The binder covers a largely hydrophobic surface of the transcriptional regulator MraZ from Chromatiaceae, formed by two helical stretches, the loop between them and neighbouring strands, with charged residues scattered among them. All structures and binding outcomes here are predictions, with no experimental measurement behind them.

Target sequence: MFRGSAYLNLDAKGRFAIPTKQRERLLAVGDTNLILTVDRARCLLLFPVQTWELIERDLAALPAFDDAARSVQRLYLGNAEELEMDAQGRVLLPQHLREFAFLDKRIVLVGQGAKFEIWDEQRWKDKTLADLEDHNIGQLAMSSSLGNLKF

Starting minibinder, 67 residues: SDEGVSPETRRGVAAWRLEIARQIAEFDIANNPSPKSQRFSKALLRAVEAGDVEEVGRLERASKAAQ

A model of the two together, with the target as the first chain:
């Protein structure tokens, strides 16, 4: 299971090194091949290939006549690219996908269970702050509601 | 089949399957007024909210068979 956030820099070619702890977990499953795709939140998704094969099967089985299902297939399958981690644990992000996610030099690799998300650092900070503000508002509303239910 | 897949990977794939089903259900609730589509999509969303991956799969299979 991948968790936590790592603040990293892309090099001039668009490569970053997967942190040692996460690299060790990938190597423990015997897989240096990864799949990179996109998300609607304008981040990138990075999967071990074995995990992706299960997801790819499910996505391909969605009913193609359904507009929502086709949109999901276009987004996730249509943008999927295979990457290989090199001997130093680095991956190269293709330029057009870096452009999709607005990646600059500073990025954040976020563990999300069976996959990673890759974010532009500033956009990650902005999203995290926005989510915290929404959570605080929801907590106040929940507390008021729970107070009433006690009685 | 997910044979040979770690429990951690199975949980992550299951979470992603639920997210995809949520996106589809919410889109169809908002955009397809058919009472049949509404009932199916709301049942699907309830299964997603319960984290019930098996029920999500059952509903999707039943929907395909009815088409």
């Amino acid at each position: 299971m991948f968790r936590g956030s790592a603040y990293l820099n892309l090099d001039a070619k668009g490569r970053f090194a997967i942190p040692t702890k996460q690299r060790e977990r990938l190597l423990a499953v015997g897989d240096t091949n990864l799949i990179l795709t996109v998300d609607r939140a304008r981040c990138l998704l990075l999967f071990p290939v074995q995990t992706w094969e299960l997801i790819e099967r499910d996505l391909a089985a969605l009913p193609a006549f359904d507009d929502a299902a086709r949109s999901v297939q276009r987004l996730y399958l249509g943008n999927a690219e295979e990457l290989e981690m090199d001997a130093q644990g680095r991956v190269l992000l293709p330029q057009h996908l870096r452009e999709f996610a607005f990646l600059d030099k500073r990025i954040v690799l976020v563990g999300q269970g069976a996959k990673f998300e890759i974010w532009d650092e500033q956009r990650w900070k902005d999203k995290t702050l926005a989510d915290l503000e929404d959570h605080n508002i929801g907590q106040l509303a929940m507390s008021s509601s729970l107070g009433n239910l006690k009685f | 089949s997910d044979e040979g897949v770690s429990p951690e990977t199975r949980r992550g794939v299951a979470a992603w399957r639920l997210e995809i089903a949520r996106q589809i259900a919410e889109f169809d609730i908002a955009n397809n007024p058919s009472p049949k589509s509404q009932r199916f999509s709301k049942a699907l969303l309830r299964a997603v909210e319960a984290g019930d991956v098996e029920e999500v799969g059952r509903l999707e299979r039943a929907s395909k068979a009815a088409q």

The binder's first helix supplies most of the starting interface. Its Val13, Trp16, Ile20 and Ile24 form a nonpolar stripe running from target Leu54 and Ile55 to Ala68 and Ala69. Each mutant is made from, and compared with, the best design so far, called the parent.

With Ile20→Val, predicted affinity is about unchanged, and the parent stays. Isoleucine touches target Leu59, Val72 and Tyr76, while valine, one carbon smaller, reaches only Leu59. The lost contacts carry no evident cost.

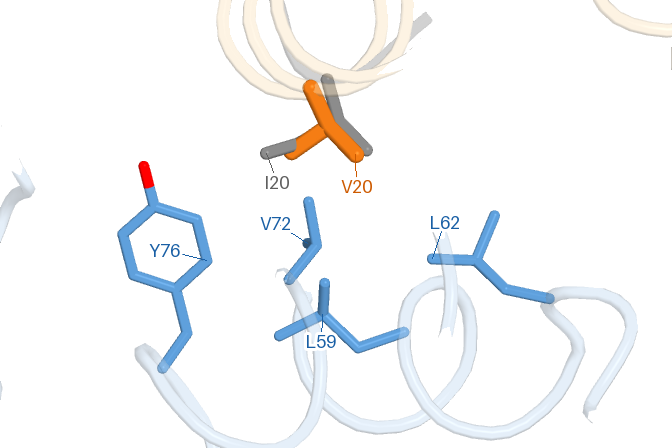
Ile20→Val, with the old side chain in gray, the new one in orange, and target Leu59, Leu62, Val72 and Tyr76 in blue. The close-ups each come from a single predicted structure, whose polar contacts are dashed; the description keeps to bonds found in a majority of the models.

Asp2→Arg makes little difference to predicted affinity and is not kept. This binder loop residue goes from grazing target Leu54 to grazing Arg57, probably too loosely for the charge reversal to matter.

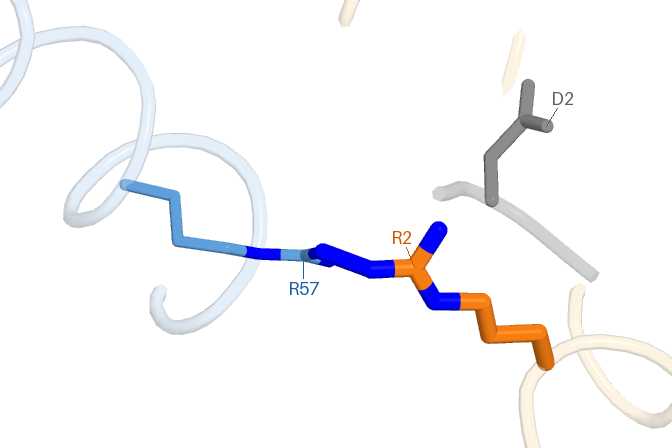
Asp2→Arg near target Arg57, with the old binder laid onto the new pose.

Ser1→Asn + Asp2→Glu leaves predicted affinity roughly level, so the parent stands. Binder position 1 still brushes target Arg57, and now Leu54 too, while position 2 stays in faint contact with Leu54. The binder's tip seems to contribute little.

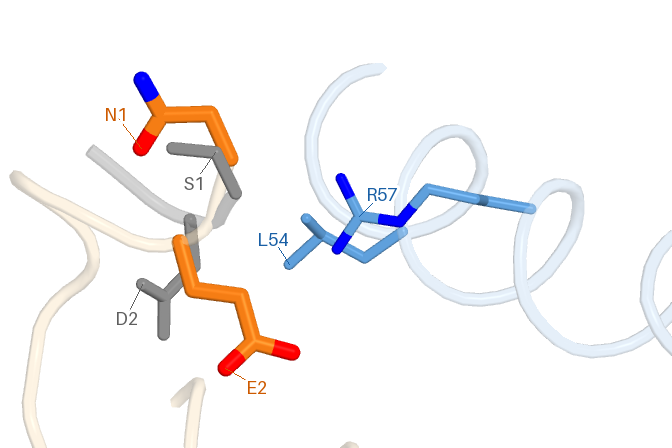
Ser1→Asn + Asp2→Glu beside target Leu54 and Arg57.

Arg17→Tyr + Phe27→Trp is predicted to impair binding and is dropped. In the parent, Arg17 forms a salt bridge with target Asp58 and Phe27 rests on target Ala68. The mutant cannot be placed reliably, so lost charge and added bulk both remain possible causes.

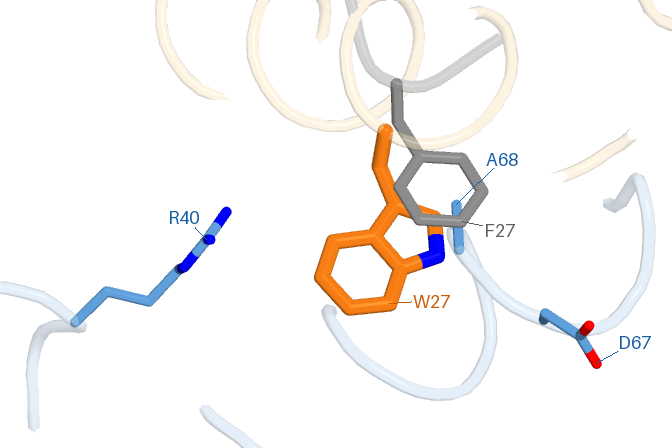
Phe27→Trp with target Arg40, Asp67 and Ala68.

Glu60→Tyr is predicted to improve binding, and this mutant becomes the parent. The glutamate, on the binder's third helix, has no lasting contact with the target, whereas tyrosine lies against target Leu62 and Pro63. An aromatic ring suits these nonpolar loop residues and likely broadens the buried surface.

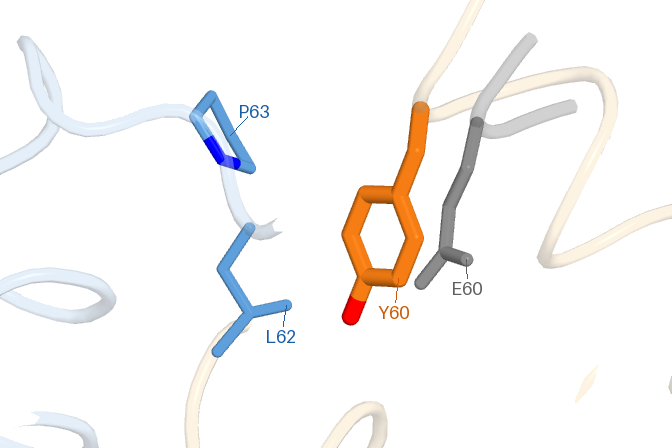
Glu60→Tyr beside target Leu62 and Pro63.

With Ile24→Ala, predicted affinity falls sharply, so isoleucine stays. It sits among target Leu62, Ala68 and Ala69, and without it no dependable bound arrangement emerges. A lone methyl group probably leaves this hydrophobic space underfilled.

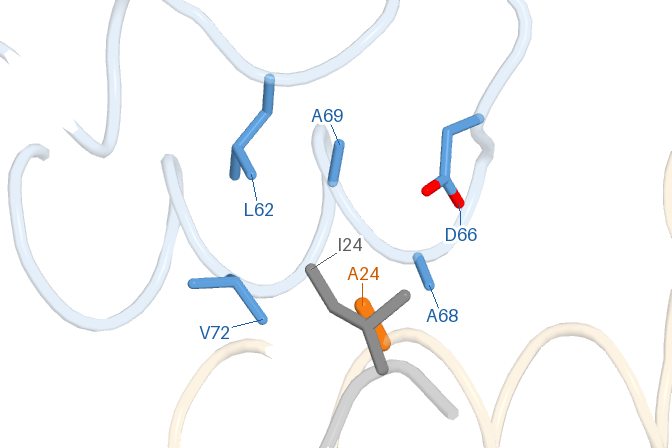
Ile24→Ala among target Leu62, Asp66, Ala68, Ala69 and Val72.

For Trp16→Phe, predicted affinity is higher, and the swap is carried forward. Both rings meet target Phe47, Ile55 and Tyr76, but phenylalanine gives up Leu59 and Lys115 and picks up Leu45 on a strand. The smaller, wholly nonpolar ring may fit this hydrophobic cluster more comfortably.

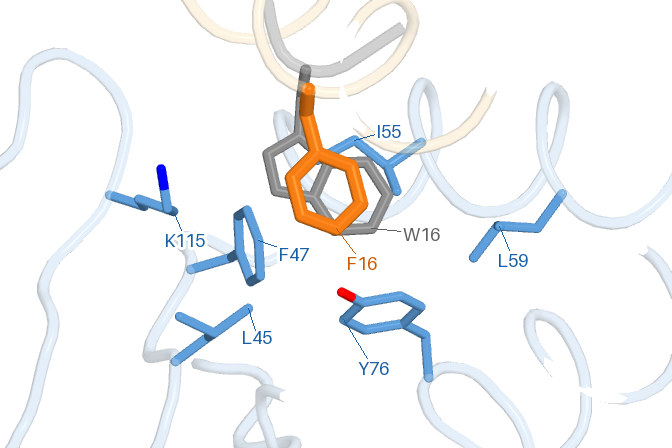
Trp16→Phe among target Leu45, Phe47, Ile55, Leu59, Tyr76 and Lys115.

Asp28→Phe is predicted to impair binding and is set aside. It removes a like charge near target Asp66 and lays a ring against target Phe65 and Ala68, while binder Phe27 gains target Asp67. However, binder Ile24 loses target Ala68 and Ala69, which may cost more than the relieved repulsion returns.

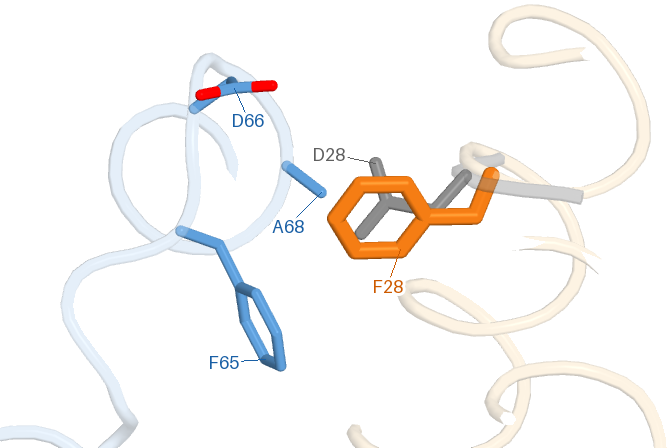
Asp28→Phe with target Phe65, Asp66 and Ala68.

With Phe27→Tyr + Ser63→Ile, predicted affinity rises, and both swaps enter the parent. Tyrosine keeps the contact with target Ala68. On the third helix, isoleucine settles against target Pro63 and Phe65, which serine only skims. That added nonpolar contact is a plausible cause, though this mutant alone cannot separate the swaps.

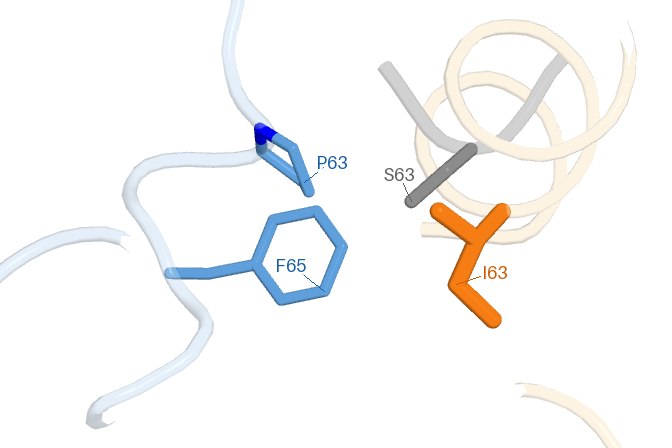
Ser63→Ile beside target Pro63 and Phe65.

Tyr27→Glu is predicted to improve binding and is kept. Glutamate retains target Ala68 and adds a salt bridge with target Arg40, a charge pairing that neither phenylalanine nor tyrosine offers and the likely source of the gain. Nearby, binder Gln23 now leans on target Arg40, and binder Ile24 reaches target Val72.

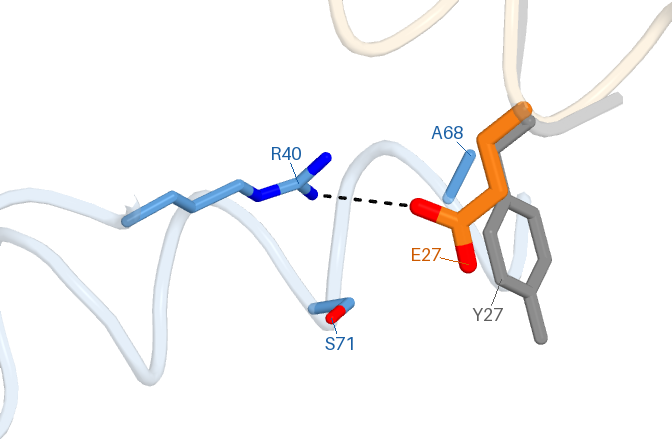
Tyr27→Glu with target Arg40, Ala68 and Ser71.

For Gln67→Phe, predicted affinity is lower, and glutamine remains. Either side chain at the binder's last position touches target Phe65, but in the mutant binder Lys64 loses its hold on that ring. The swap seems to displace a useful neighbour without finding a new partner.

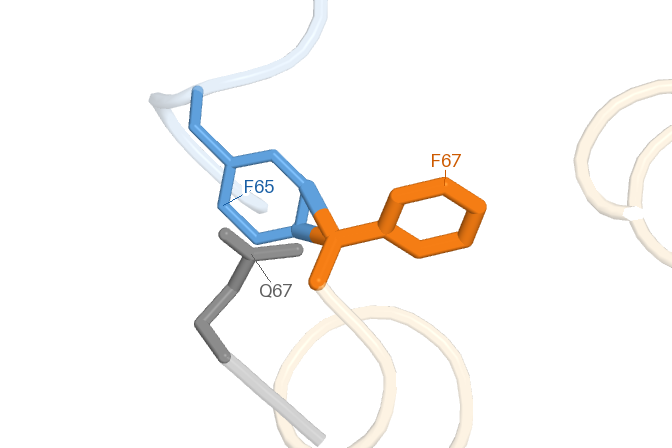
Gln67→Phe beside target Phe65.

With Ile63→Ala, predicted affinity falls, leaving the parent in place. Alanine hardly reaches target Pro63 and Phe65, much like the earlier serine. This single swap shows that isoleucine contributes in its own right, presumably by covering that nonpolar patch.

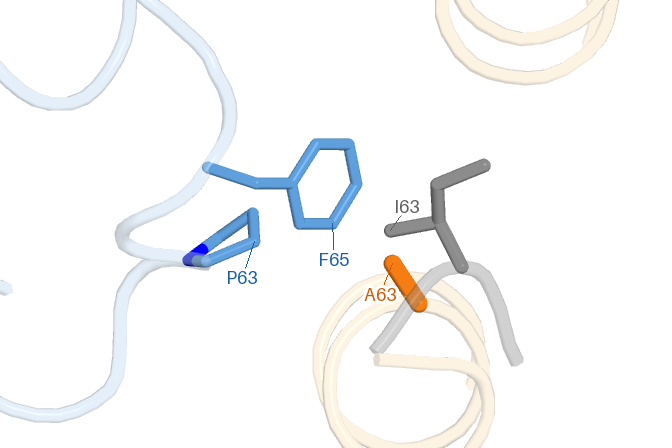
Ile63→Ala beside target Pro63 and Phe65.

Gly12→Glu + Tyr60→Leu is predicted to impair binding, and neither swap is kept. Where glycine only grazes target Ala114, glutamate contacts Phe47 and Ala114 and forms a salt bridge with Lys115. Binder Phe16 also gains target Leu59, and binder Gln67 hydrogen-bonds to target Asp66. Against this, Leu60 holds target Leu62 but not Pro63, and binder Val13, Phe16 and Ile20 lose target Ile55, Leu45 and Leu62, respectively. The hydrophobic losses may outweigh the gains, but neither swap can be singled out.

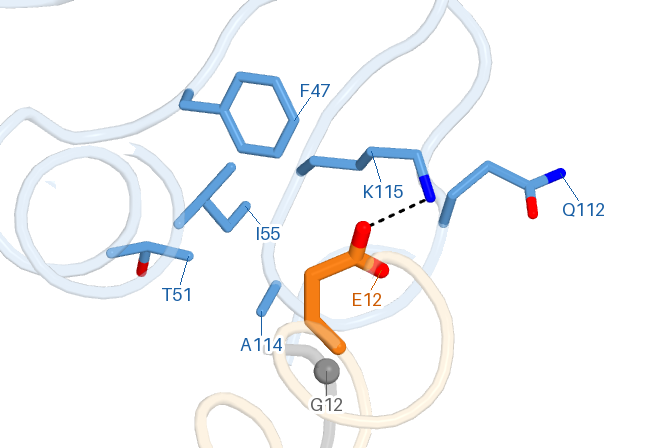
Gly12→Glu with target residues including Phe47, Ala114 and Lys115.

Ile24→Phe gives a lower predicted affinity and is discarded. The ring keeps target Leu62, Ala68 and Ala69, trading Val72 for Pro63 and Asp66, and the binder shifts. Its Phe16 and Asp28 gain target Lys115 and Ala68, but its Val13, Ile20 and Tyr60 lose target Ile55, Val72 and Pro63, respectively. Phenylalanine appears too bulky to fit without unsettling the rest.

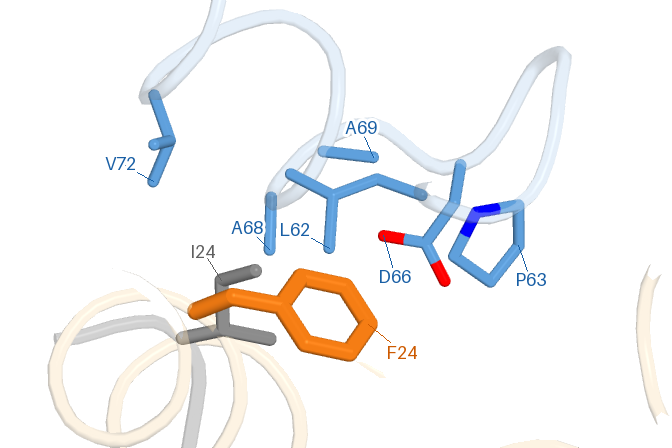
Ile24→Phe among target Leu62, Pro63, Asp66, Ala68, Ala69 and Val72.

With Arg17→Met, predicted affinity falls steeply, so arginine stays. In this parent it lies against target Asp58, without the salt bridge seen at the start. Methionine touches target Asp58, Leu59 and Phe151, but the binder moves: its Ile20 leaves target Leu62, and its Lys64 leaves target Pro63 and Phe65. A positive side chain beside the acidic residue may help keep the binder in register.

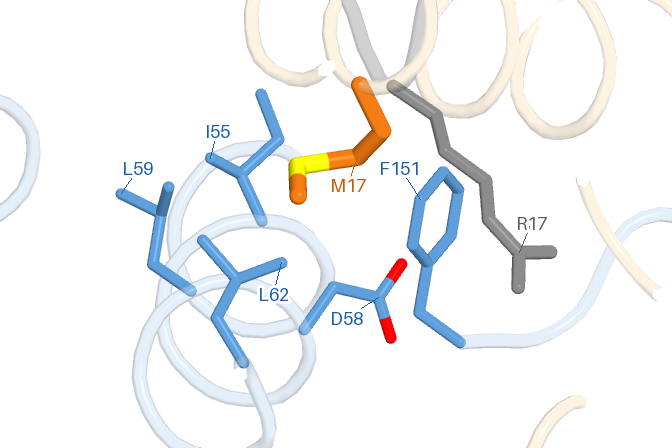
Arg17→Met near target Asp58, Leu59 and Phe151, with the old binder laid onto the new pose.

Thr9→Tyr is predicted to impair binding severely and is not retained. Threonine, early in the first helix, sits against target Thr51, whereas tyrosine reaches to Val29 and Ala114. Binder Phe16 gains target Lys115, but binder Val13 loses target Ile55 and binder Ile20 loses target Leu62 and Val72. The large ring probably disturbs the seating of the helix.

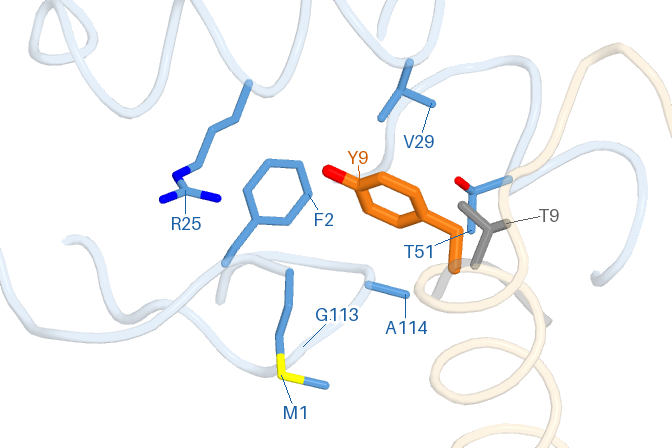
Thr9→Tyr with target residues including Val29, Thr51 and Ala114.

For Phe16→Trp + Ile24→Asn, predicted affinity is far lower, and the parent is unchanged. No trustworthy pose is available to compare with the parent's, where Phe16 occupies the cluster around target Phe47 and Ile24 the one around target Ala69. Tryptophan has already fared less well at position 16, and a polar amide should suit the second site poorly, but their shares of the loss are unknown.

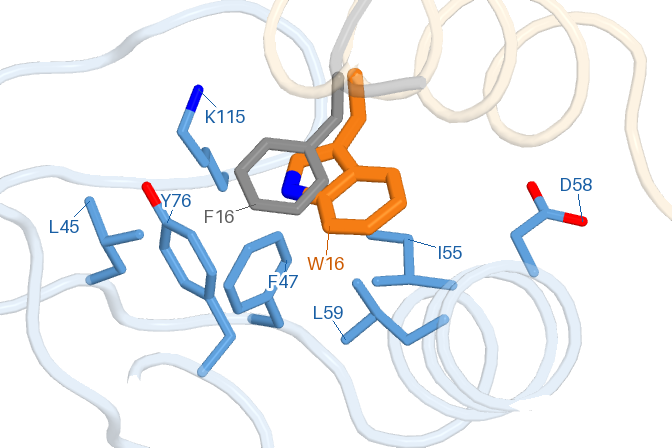
Phe16→Trp with target residues including Leu45, Phe47, Ile55 and Tyr76.

With Asp28→His, predicted affinity falls, and aspartate remains. Histidine removes the like charge and touches target Phe65 and Asp66. Binder Ile24 and Phe40 also meet target Phe65, while binder Lys64 loses it. As with phenylalanine here, a ring rearranges neighbouring contacts, though these do not clearly explain the loss.

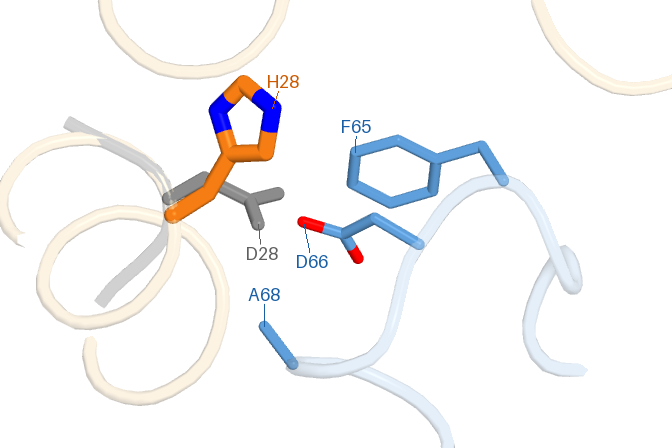
Asp28→His with target Phe65, Asp66 and Ala68.

The best design overall carries Trp16→Phe + Phe27→Glu + Glu60→Tyr + Ser63→Ile. Its predicted affinity is far higher than that of the start, and its interface is modelled with confidence.

Final sequence: SDEGVSPETRRGVAAFRLEIARQIAEEDIANNPSPKSQRFSKALLRAVEAGDVEEVGRLYRAIKAAQ

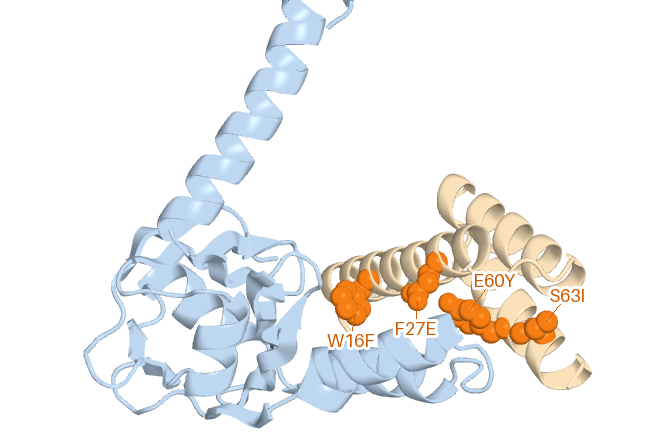
The whole final complex, with the target in pale blue, the binder in pale orange and the side chains that differ from the start as orange spheres.

Against this target, the predictions favor a first helix with a closely fitted hydrophobic stripe: valine at 13, phenylalanine rather than tryptophan at 16, isoleucine or valine at 20, and isoleucine at 24. Polar binder residues complete it, with a small threonine at 9, arginine at 17 beside target Asp58, glutamine at 23 hydrogen-bonding to target Arg40 and Tyr76, and glutamate at 27 pairing with that same Arg40. On the third helix, they favor tyrosine at 60 and isoleucine at 63, which with binder Lys64 and Gln67 cover the target loop bearing Leu62, Pro63 and Phe65.

The predictions disfavor shrinking or enlarging binder Ile24, replacing Arg17, and placing rings at binder positions 9, 28 or 67, while the swaps at the first two positions matter little. Extra contacts, even a salt bridge, tend not to help predicted binding when established hydrophobic contacts are lost in exchange.